The target is a non-specific protein-tyrosine kinase from Paenibacillus, or possibly one domain of it: MSAASMIERLDKERQRQEGMLMLRLSDKYARIMERQPFSPIAESYRSLCTQLQFVQRGEEMWAPRVITVTSSRLSEGKTTTVSNLAVAFASEGKKVLLVDGDLRRPRLHEVFGMDGSKGLLQLLQTSTPPSQFAKETSIQNLDLISAGDLMDDPGRIFASSEFDQFIEQVREAYDIVLFDAPPVLLVNEAKQIAVRSDGVLLVVQPGKTKWKALQQAQSQLERVHAHILGTVLNASEEHMDKKWMKKGARSQQGLKMTVGSK

We start from this 86-residue minibinder: MLSKEEIEELIKEAVEKAKEKGETVDPDFPFPILLNPKDLRKYKLKIGDYTIVAVYKDESGKKNSSFLLLLEDDDGTVNPLRIKIR

The two are predicted to dock like this:
Amino acid sequence: MSAASMIERLDKERQRQEGMLMLRLSDKYARIMERQPFSPIAESYRSLCTQLQFVQRGEEMWAPRVITVTSSRLSEGKTTTVSNLAVAFASEGKKVLLVDGDLRRPRLHEVFGMDGSKGLLQLLQTSTPPSQFAKETSIQNLDLISAGDLMDDPGRIFASSEFDQFIEQVREAYDIVLFDAPPVLLVNEAKQIAVRSDGVLLVVQPGKTKWKALQQAQSQLERVHAHILGTVLNASEEHMDKKWMKKGARSQQGLKMTVGSK
Amino acid sequence: MLSKEEIEELIKEAVEKAKEKGETVDPDFPFPILLNPKDLRKYKLKIGDYTIVAVYKDESGKKNSSFLLLLEDDDGTVNPLRIKIR
């Protein structure tokens, strides 16, 4: 066996292990609505769905139909939030489309155990009807359009007339359309998706999200006149692990949410 | 709707009661929670060295005296703190 062949094998194994770790960390709570439908967390997602159906807009109550879910930075729970929200809407009988708009770090195809090689990117590049790329998940009333493989610079694909047409087509075909958008502070695509939706949810992960980053993300969305529906506080992964797996030590130290680095 | 001053008084009272009883805030707050954009701002009141950056009153349960605060810690990270008033 050549040294070059051995190095290549080791590199592939390292990449596989890193991919498996990232999958486990991101997927652990992404399907709580399906796996623990009677938990307090599931009840909170149902409450969120209700709140999103009665948004105040001037003097009227309004229900946004195309919603962008994003965060200020990486790994702040946006994919977990949008996945569970999608399942919550679908369980209420809404016809839901979940779209992976994070072309650079797509996760939704892994969350739902589906092929992700062709999706939104290919749909937009070929002007193909959304129905050819929307795939039924194992969850009734929930369809997914994955991001698709990113082979080249996507350019300004979310600023294109093709994306505008896509939005109108899926708006007519579904009761609720949810985008998993990339983080606001990392790439411009988040803002491009957000301004074309009815509203934006900005996800915060306690114990991880920085206040200044959250302010910057909010400011950038406001500057492009995106409609911020609100900020979603997600549970920390550390809190979720301790609460659902064991009832040992008091959760106070596990939360690090007491006033109390001191 | 409570005024800024009323919120500050409620927070001070809750912090003093927690200190007197040696109790910490209940960490079992159900997430996710939706905050309105208007509630996400710096308040003049601090808890220790931490700045309050959001105030949410929990009216969904049977306990009407519960608040959730977001605190900006020394590292700039936001953390929740639940306060029971009564």
């Amino acid at each position: 066996m050549s040294a070059a062949s051995m190095i290549e094998r080791l590199d592939k194994e390292r990449q596989r292990q890193e991919g498996m770790l990232m999958l486990r960390l991101s997927d652990k709570y992404a399907r709580i609505m399906e796996r623990q439908p009677f938990s307090p967390i599931a009840e909170s997602y149902r409450s969120l769905c209700t709140q999103l159906q009665f948004v105040q807009r001037g003097e009227e109550m309004w229900a946004p139909r195309v919603i962008t879910v994003t965060s200020s930075r990486l790994s702040e729970g946006k994919t977990t939030t949008v996945s569970n929200l999608a399942v919550a809407f679908a369980s209420e009988g809404k016809k839901v489309l979940l779209v992976d708009g994070d072309l650079r770090r797509p996760r939704l195809h892994e969350v739902f155990g589906m092929d992700g090689s062709k999706g939104l990117l290919q749909l937009l590049q070929t002007s193909t009807p959304p129905s050819q790329f929307a795939k039924e998940t194992s969850i009734q009333n929930l369809d997914l359009i994955s991001a698709g493989d990113l082979m080249d610079d996507p350019g300004r694909i979310f600023a294109s007339s093709e994306f505008d047409q896509f939005i109108e087509q899926v708006r007519e075909a579904y009761d609720i359309v949810l985008f998993d958008a990339p983080p606001v502070l990392l790439v411009n695509e988040a803002k491009q998706i957000a301004v074309r939706s009815d509203g934006v949810l900005l996800v915060v992960q306690p114990g991880k999200t920085k206040w200044k980053a959250l302010q910057q993300a909010q400011s950038q969305l406001e500057r492009v006149h995106a409609h911020i529906l609100g900020t979603v506080l997600n549970a920390s992964e550390e809190h979720m692990d301790k609460k659902w797996m064991k009832k040992g030590a008091r959760s106070q130290q596990g939360l690090k949410m007491t006033v109390g680095s001191k | 709707m409570l005024s800024k001053e009323e919120i500050e008084e409620l927070i001070k009272e809750a912090v003093e009661k927690a200190k007197e009883k040696g109790e910490t805030v209940d960490p079992d707050f159900p997430f996710p929670i939706l905050l309105n954009p208007k509630d996400l701002r710096k308040y003049k009141l601090k808890i220790g060295d931490y700045t309050i950056v959001a105030v949410y009153k929990d009216e969904s349960g049977k306990k009407n005296s519960s608040f959730l605060l977001l605190l900006e810690d020394d590292d700039g990270t936001v953390n929740p703190l639940r306060i029971k008033i009564r």

Every pose and effect here comes from a structure prediction model, so real binding may differ.

The binder's first strand lies alongside a target strand, with Ile33 and Leu35 hydrogen-bonding through their backbones to the target's Leu233 and Thr231. Its fifth strand pairs with the target's Gly207, Thr209 and Trp211, and binder residues 40, 42, 53, 72 and 78 gather around that tryptophan.

Is Leu34→Ala + Leu71→Met + Pro80→Ile predicted to improve on the starting design? No, it is a step backward. Leu34 rests against the target's Leu48, Gln51 and Gly230, whereas alanine only grazes Thr231. Ile80 adds the target's Leu233, Met71 makes no lasting contact, and the pose moves. Lost nonpolar cover at 34 is a plausible cause.

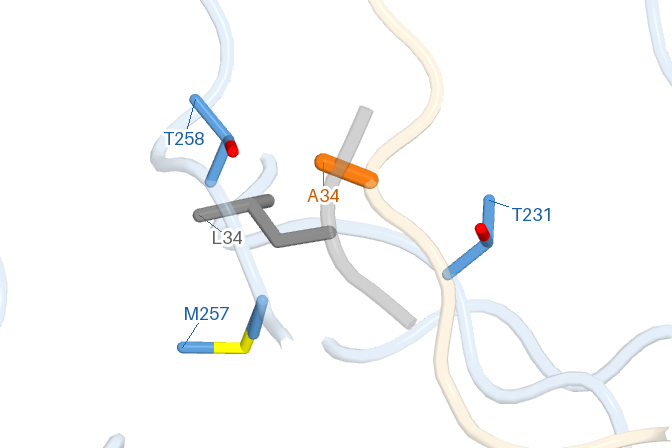
Leu34→Ala near target Thr231, with the old binder overlaid on the new pose, the old side chain gray, the new orange and target residues blue. The close-ups each come from a single predicted structure, whose polar contacts are dashed; the text counts only contacts that most of the models share.

Does Lys42→Trp + Asp49→Ala + Glu72→Ala cost us any predicted binding? Yes, some is lost. Trp42 extends from the target's Trp211 to Leu214 and Gln215, but the binder shifts and its Leu40 leaves Trp211 and Leu214. Ala72 still meets Trp211, and position 49 stays off the interface. The big ring may simply trade one contact for another.

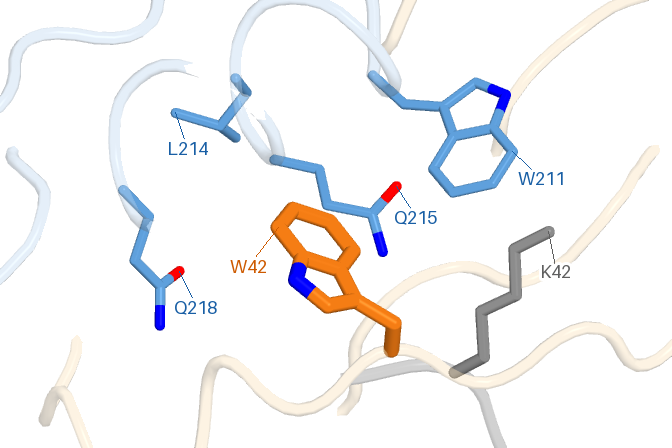
Lys42→Trp with target Trp211, Leu214, Gln215 and Gln218.

Is Pro32→Val + Val78→Leu enhancing, neutral or detrimental for modelled affinity? Enhancing. Position 32 keeps the target's Tyr45 and exchanges polar Ser44 for nonpolar Ile41. The longer Leu78 retains its backbone bonds and also reaches the target's Val204 and Lys210. As the pose adjusts, binder Phe31 gains a backbone bond to Ala235. Better nonpolar fit probably helps, though we cannot divide the credit. Both mutations enter the working design.

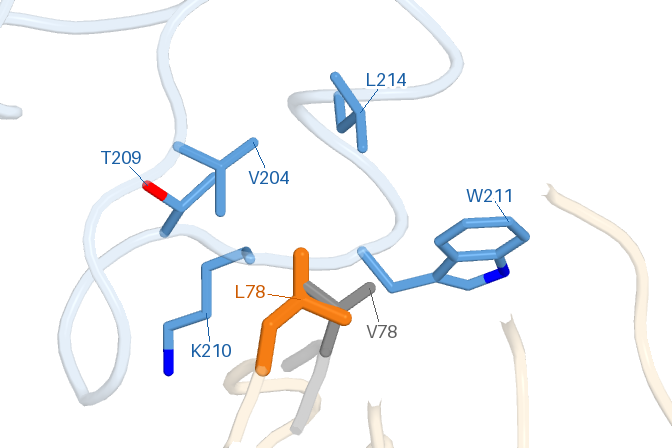
Val78→Leu with target Val204, Thr209, Lys210 and Trp211.

Should we expect Asp26→Gly + Tyr50→Ile + Val53→Asn to beat the working design? No, it falls far behind. Gly26 gives up a hydrogen bond to the target's Gln252, and position 50 stays marginal. Asn53 still touches the target's Trp211, but a polar amide likely suits that ring less than valine does.

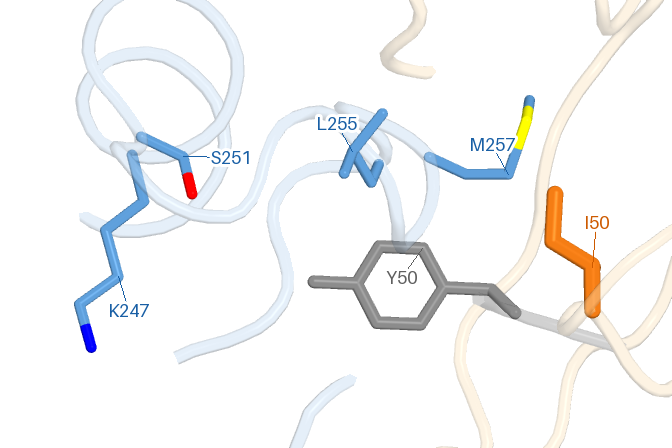
Tyr50→Ile with target Lys247, Ser251 and Leu255.

Do we pay for Phe29→Tyr + Gly76→Ala in computed binding? Yes, heavily, and the binder cannot be placed reliably. Phe29 had touched the target's Ala235 and Trp244, while Gly76 bonded to Trp211's backbone. An added hydroxyl or methyl might crowd either spot, but we have no trustworthy new contacts to check.

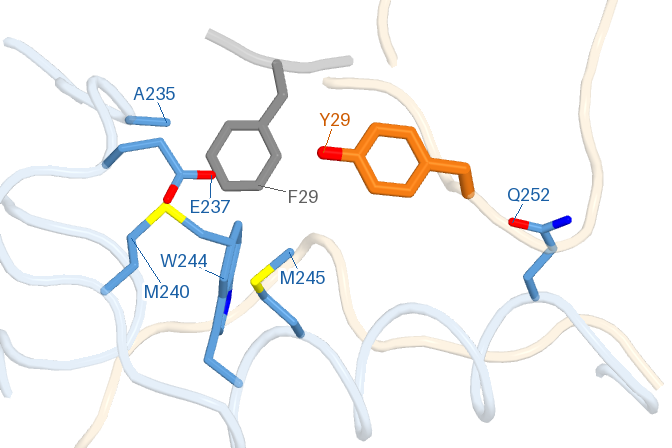
Phe29→Tyr overlaid on the earlier pose, near target Ala235 and Trp244.

How would you classify the predicted effect of Thr24→Ser + Phe31→Met + Val53→Trp? Strongly detrimental. Ser24 lets go of the target's Gln252. Met31 keeps the backbone bond to Ala235 but loses the ring's packing against it and Leu233. Trp53, for all its bulk, finds no partner beyond the target's Trp211.

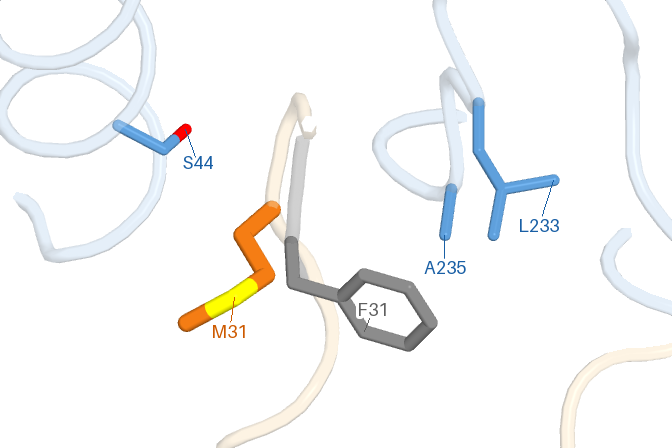
Phe31→Met with target Ser44, Leu233 and Ala235.

Is Val32→Thr + Leu81→Thr a predicted improvement? No, it is a long step backward, with no dependable pose. Threonine is shaped like valine, but would bring a hydroxyl to the target's Ile41 and Tyr45. Leu81 had no stable target contact, so its replacement might act through the binder's own fold.

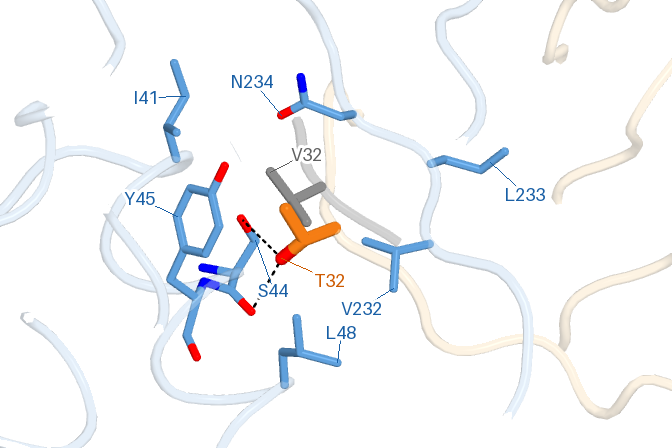
Val32→Thr with target Ile41, Ser44 and Tyr45.

Does Phe31→Leu + Lys42→Tyr sacrifice any modelled binding? Yes, it weakens. In a shifted pose, Leu31 keeps its backbone bond but exchanges packing against the target's Leu233 and Ala235 for Pro40 and Ile41. Tyr42 meets Trp211 as lysine did, while binder Leu40 loses that ring, echoing the variant with Trp42.

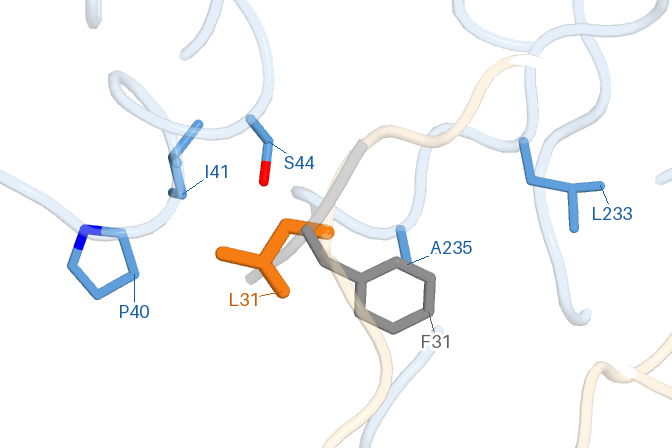
Phe31→Leu with target Pro40, Ile41, Leu233 and Ala235.

Where does Phe29→Leu + Pro30→Ala + Glu72→Pro fall for expected affinity? It is severely detrimental, leaving the pose uncertain. Phe29 had met the target's Ala235 and Trp244, Pro30 its Ile41, and Glu72 its Trp211. Proline lacks a backbone NH and may disrupt the fourth strand, although the loop changes could matter as much.

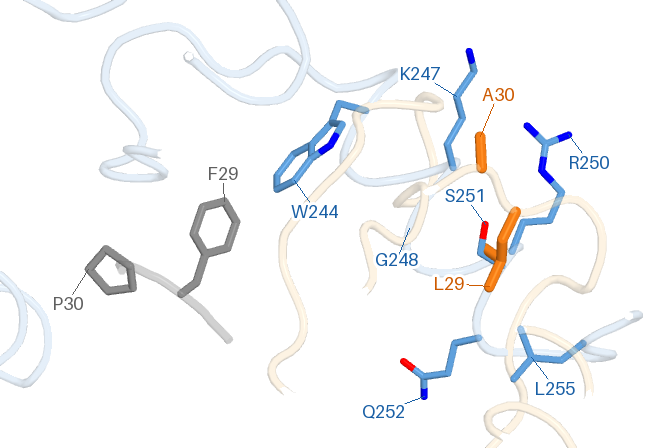
Phe29→Leu + Pro30→Ala overlaid on the earlier pose, near target Trp244, Lys247 and Gln252.

Is Thr24→Asp + Ile33→Val + Leu81→His predicted to overtake the working design? No, it trails. Asp24 only brushes the target's Gln252, Val33 preserves the backbone bond to Leu233, and His81 skims Trp244. Binder Thr77 loses its hydrogen bond to Lys210. These small changes offer no clear explanation.

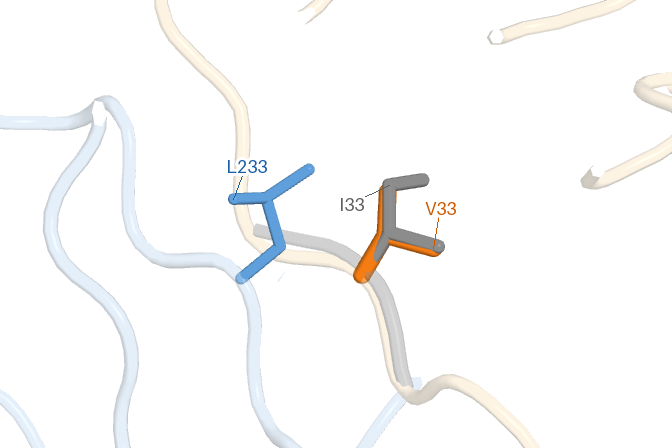
Ile33→Val beside target Leu233.

Is there a predicted price for Phe31→Trp + Leu35→Phe? Yes, a steep one. Trp31 leaves the target's Leu233 for Pro40, Ile41 and Glu237, while Phe35 adds packing against Thr231 and Leu233. The backbone bonds survive, but the binder moves, and its Pro27, Phe29 and Pro37 all lose contacts. The larger rings may force a poorer seating.

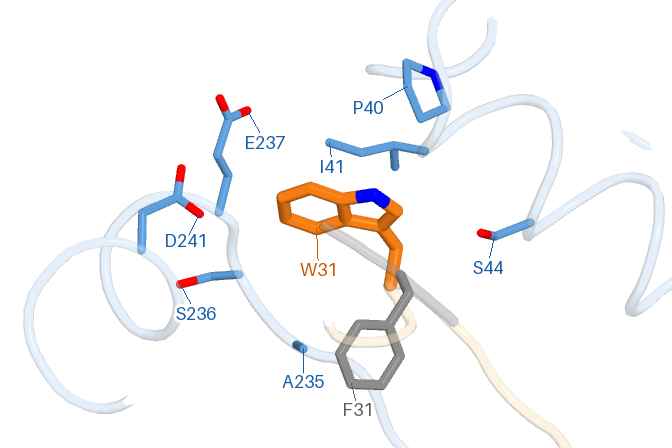
Phe31→Trp with target Pro40, Ile41, Ala235 and Glu237.

Is Pro37→Asn + Leu45→Ala + Glu72→Trp computed to be enhancing, neutral or detrimental? Very detrimental, and no credible pose emerges. Pro37 had covered the target's Ile228, Leu229 and Gly230, and Leu45 its Met257. Both nonpolar contacts are put at risk, and Trp72 might crowd the target's Trp211.

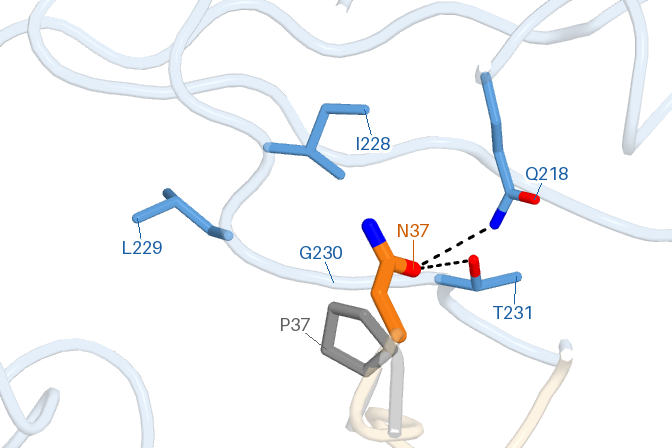
Pro37→Asn with target Ile228, Leu229 and Gly230.

Would Pro37→Ser + Lys42→Gln + Glu72→Asp be an improvement in the model? No, a major setback. Ser37 only skirts the surface proline covered. Gln42 and Asp72 both leave the target's Trp211, and Asp72's new salt bridge to Lys247 merely replaces one from binder Asp73. Less cover over nonpolar surface likely contributes.

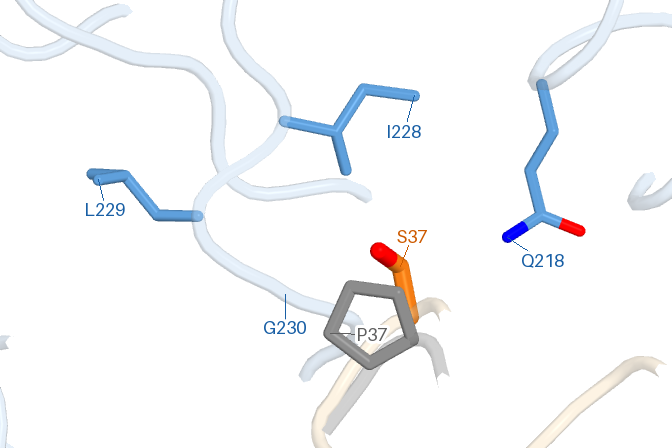
Pro37→Ser with target Gln218, Ile228, Leu229 and Gly230.

Does Lys4→Asp + Gly48→Arg + Val53→Ile cost any predicted binding? No, it gains. Arg48 keeps glycine's backbone bond to the target's Lys256, lies against Lys247 and Gly254, and hydrogen-bonds to Gly254's backbone. Ile53 stays on Trp211, position 4 remains off the interface, and binder Tyr50 and Leu71 settle against Trp244. Arginine's reach is an appealing explanation, but it is not tested alone. All three mutations join the working design.

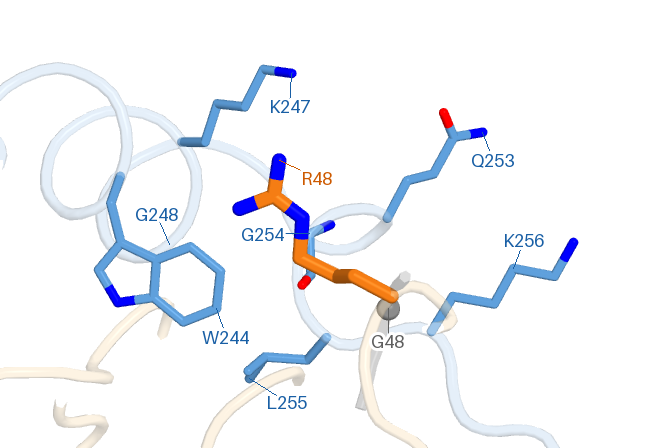
Gly48→Arg with target Lys247, Gly254 and Lys256.

How should we class Glu16→Met + Leu34→Phe + Lys44→Tyr for modelled affinity? Detrimental. Phe34 keeps leucine's partners and adds the target's Leu201 and Leu229. However, Met16 loses the target's Met257, Tyr44 loses a backbone bond to Gly260, and binder Arg48's bond to Gly254 disappears. Loosening this end of the target may outweigh the added packing.

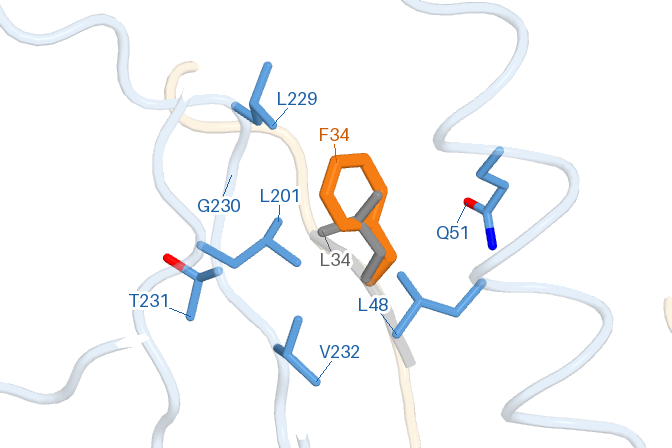
Leu34→Phe with target Leu48, Gln51, Leu201 and Leu229.

The best design carries Lys4→Asp + Pro32→Val + Gly48→Arg + Val53→Ile + Val78→Leu and is predicted to bind far better than the start, with a confidently modelled interface: MLSDEEIEELIKEAVEKAKEKGETVDPDFPFVILLNPKDLRKYKLKIRDYTIIAVYKDESGKKNSSFLLLLEDDDGTLNPLRIKIR

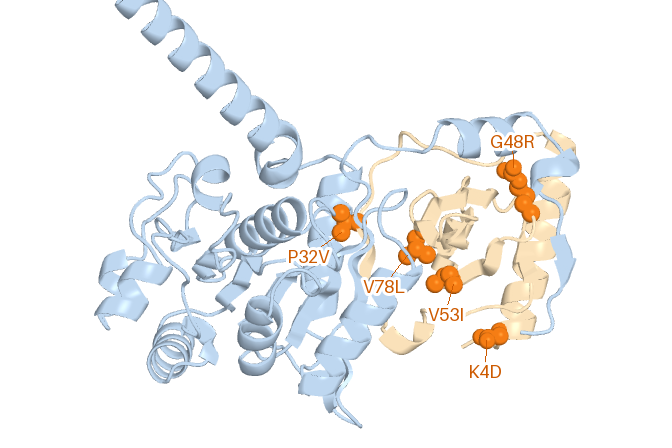
The final complex, with the target pale blue, the binder pale orange and side chains changed from the start as orange spheres.

What does this target want? The predictions favor backbone pairing along three stretches: binder residues 31–35 with target residues 231–235, 76–78 with 207–211, and 44–48 with 256–260. Around these they favor nonpolar side chains that fit: Phe31 on the target's Leu233, Val32 on Ile41 and Tyr45, Leu34 on Leu48, Pro37 on Ile228, Leu45 on Met257, and Leu40, Ile53 and Leu78 around Trp211. A long hydrogen-bond donor appears to suit position 48.

They disfavor variants that replace Phe29, Phe31, Pro37 or Glu72, put polar groups at 32 or 53, or add rings at 35 or 42. Since mutations always come in groups here, each preference is an inference, but added contacts often fail to help when existing ones are lost.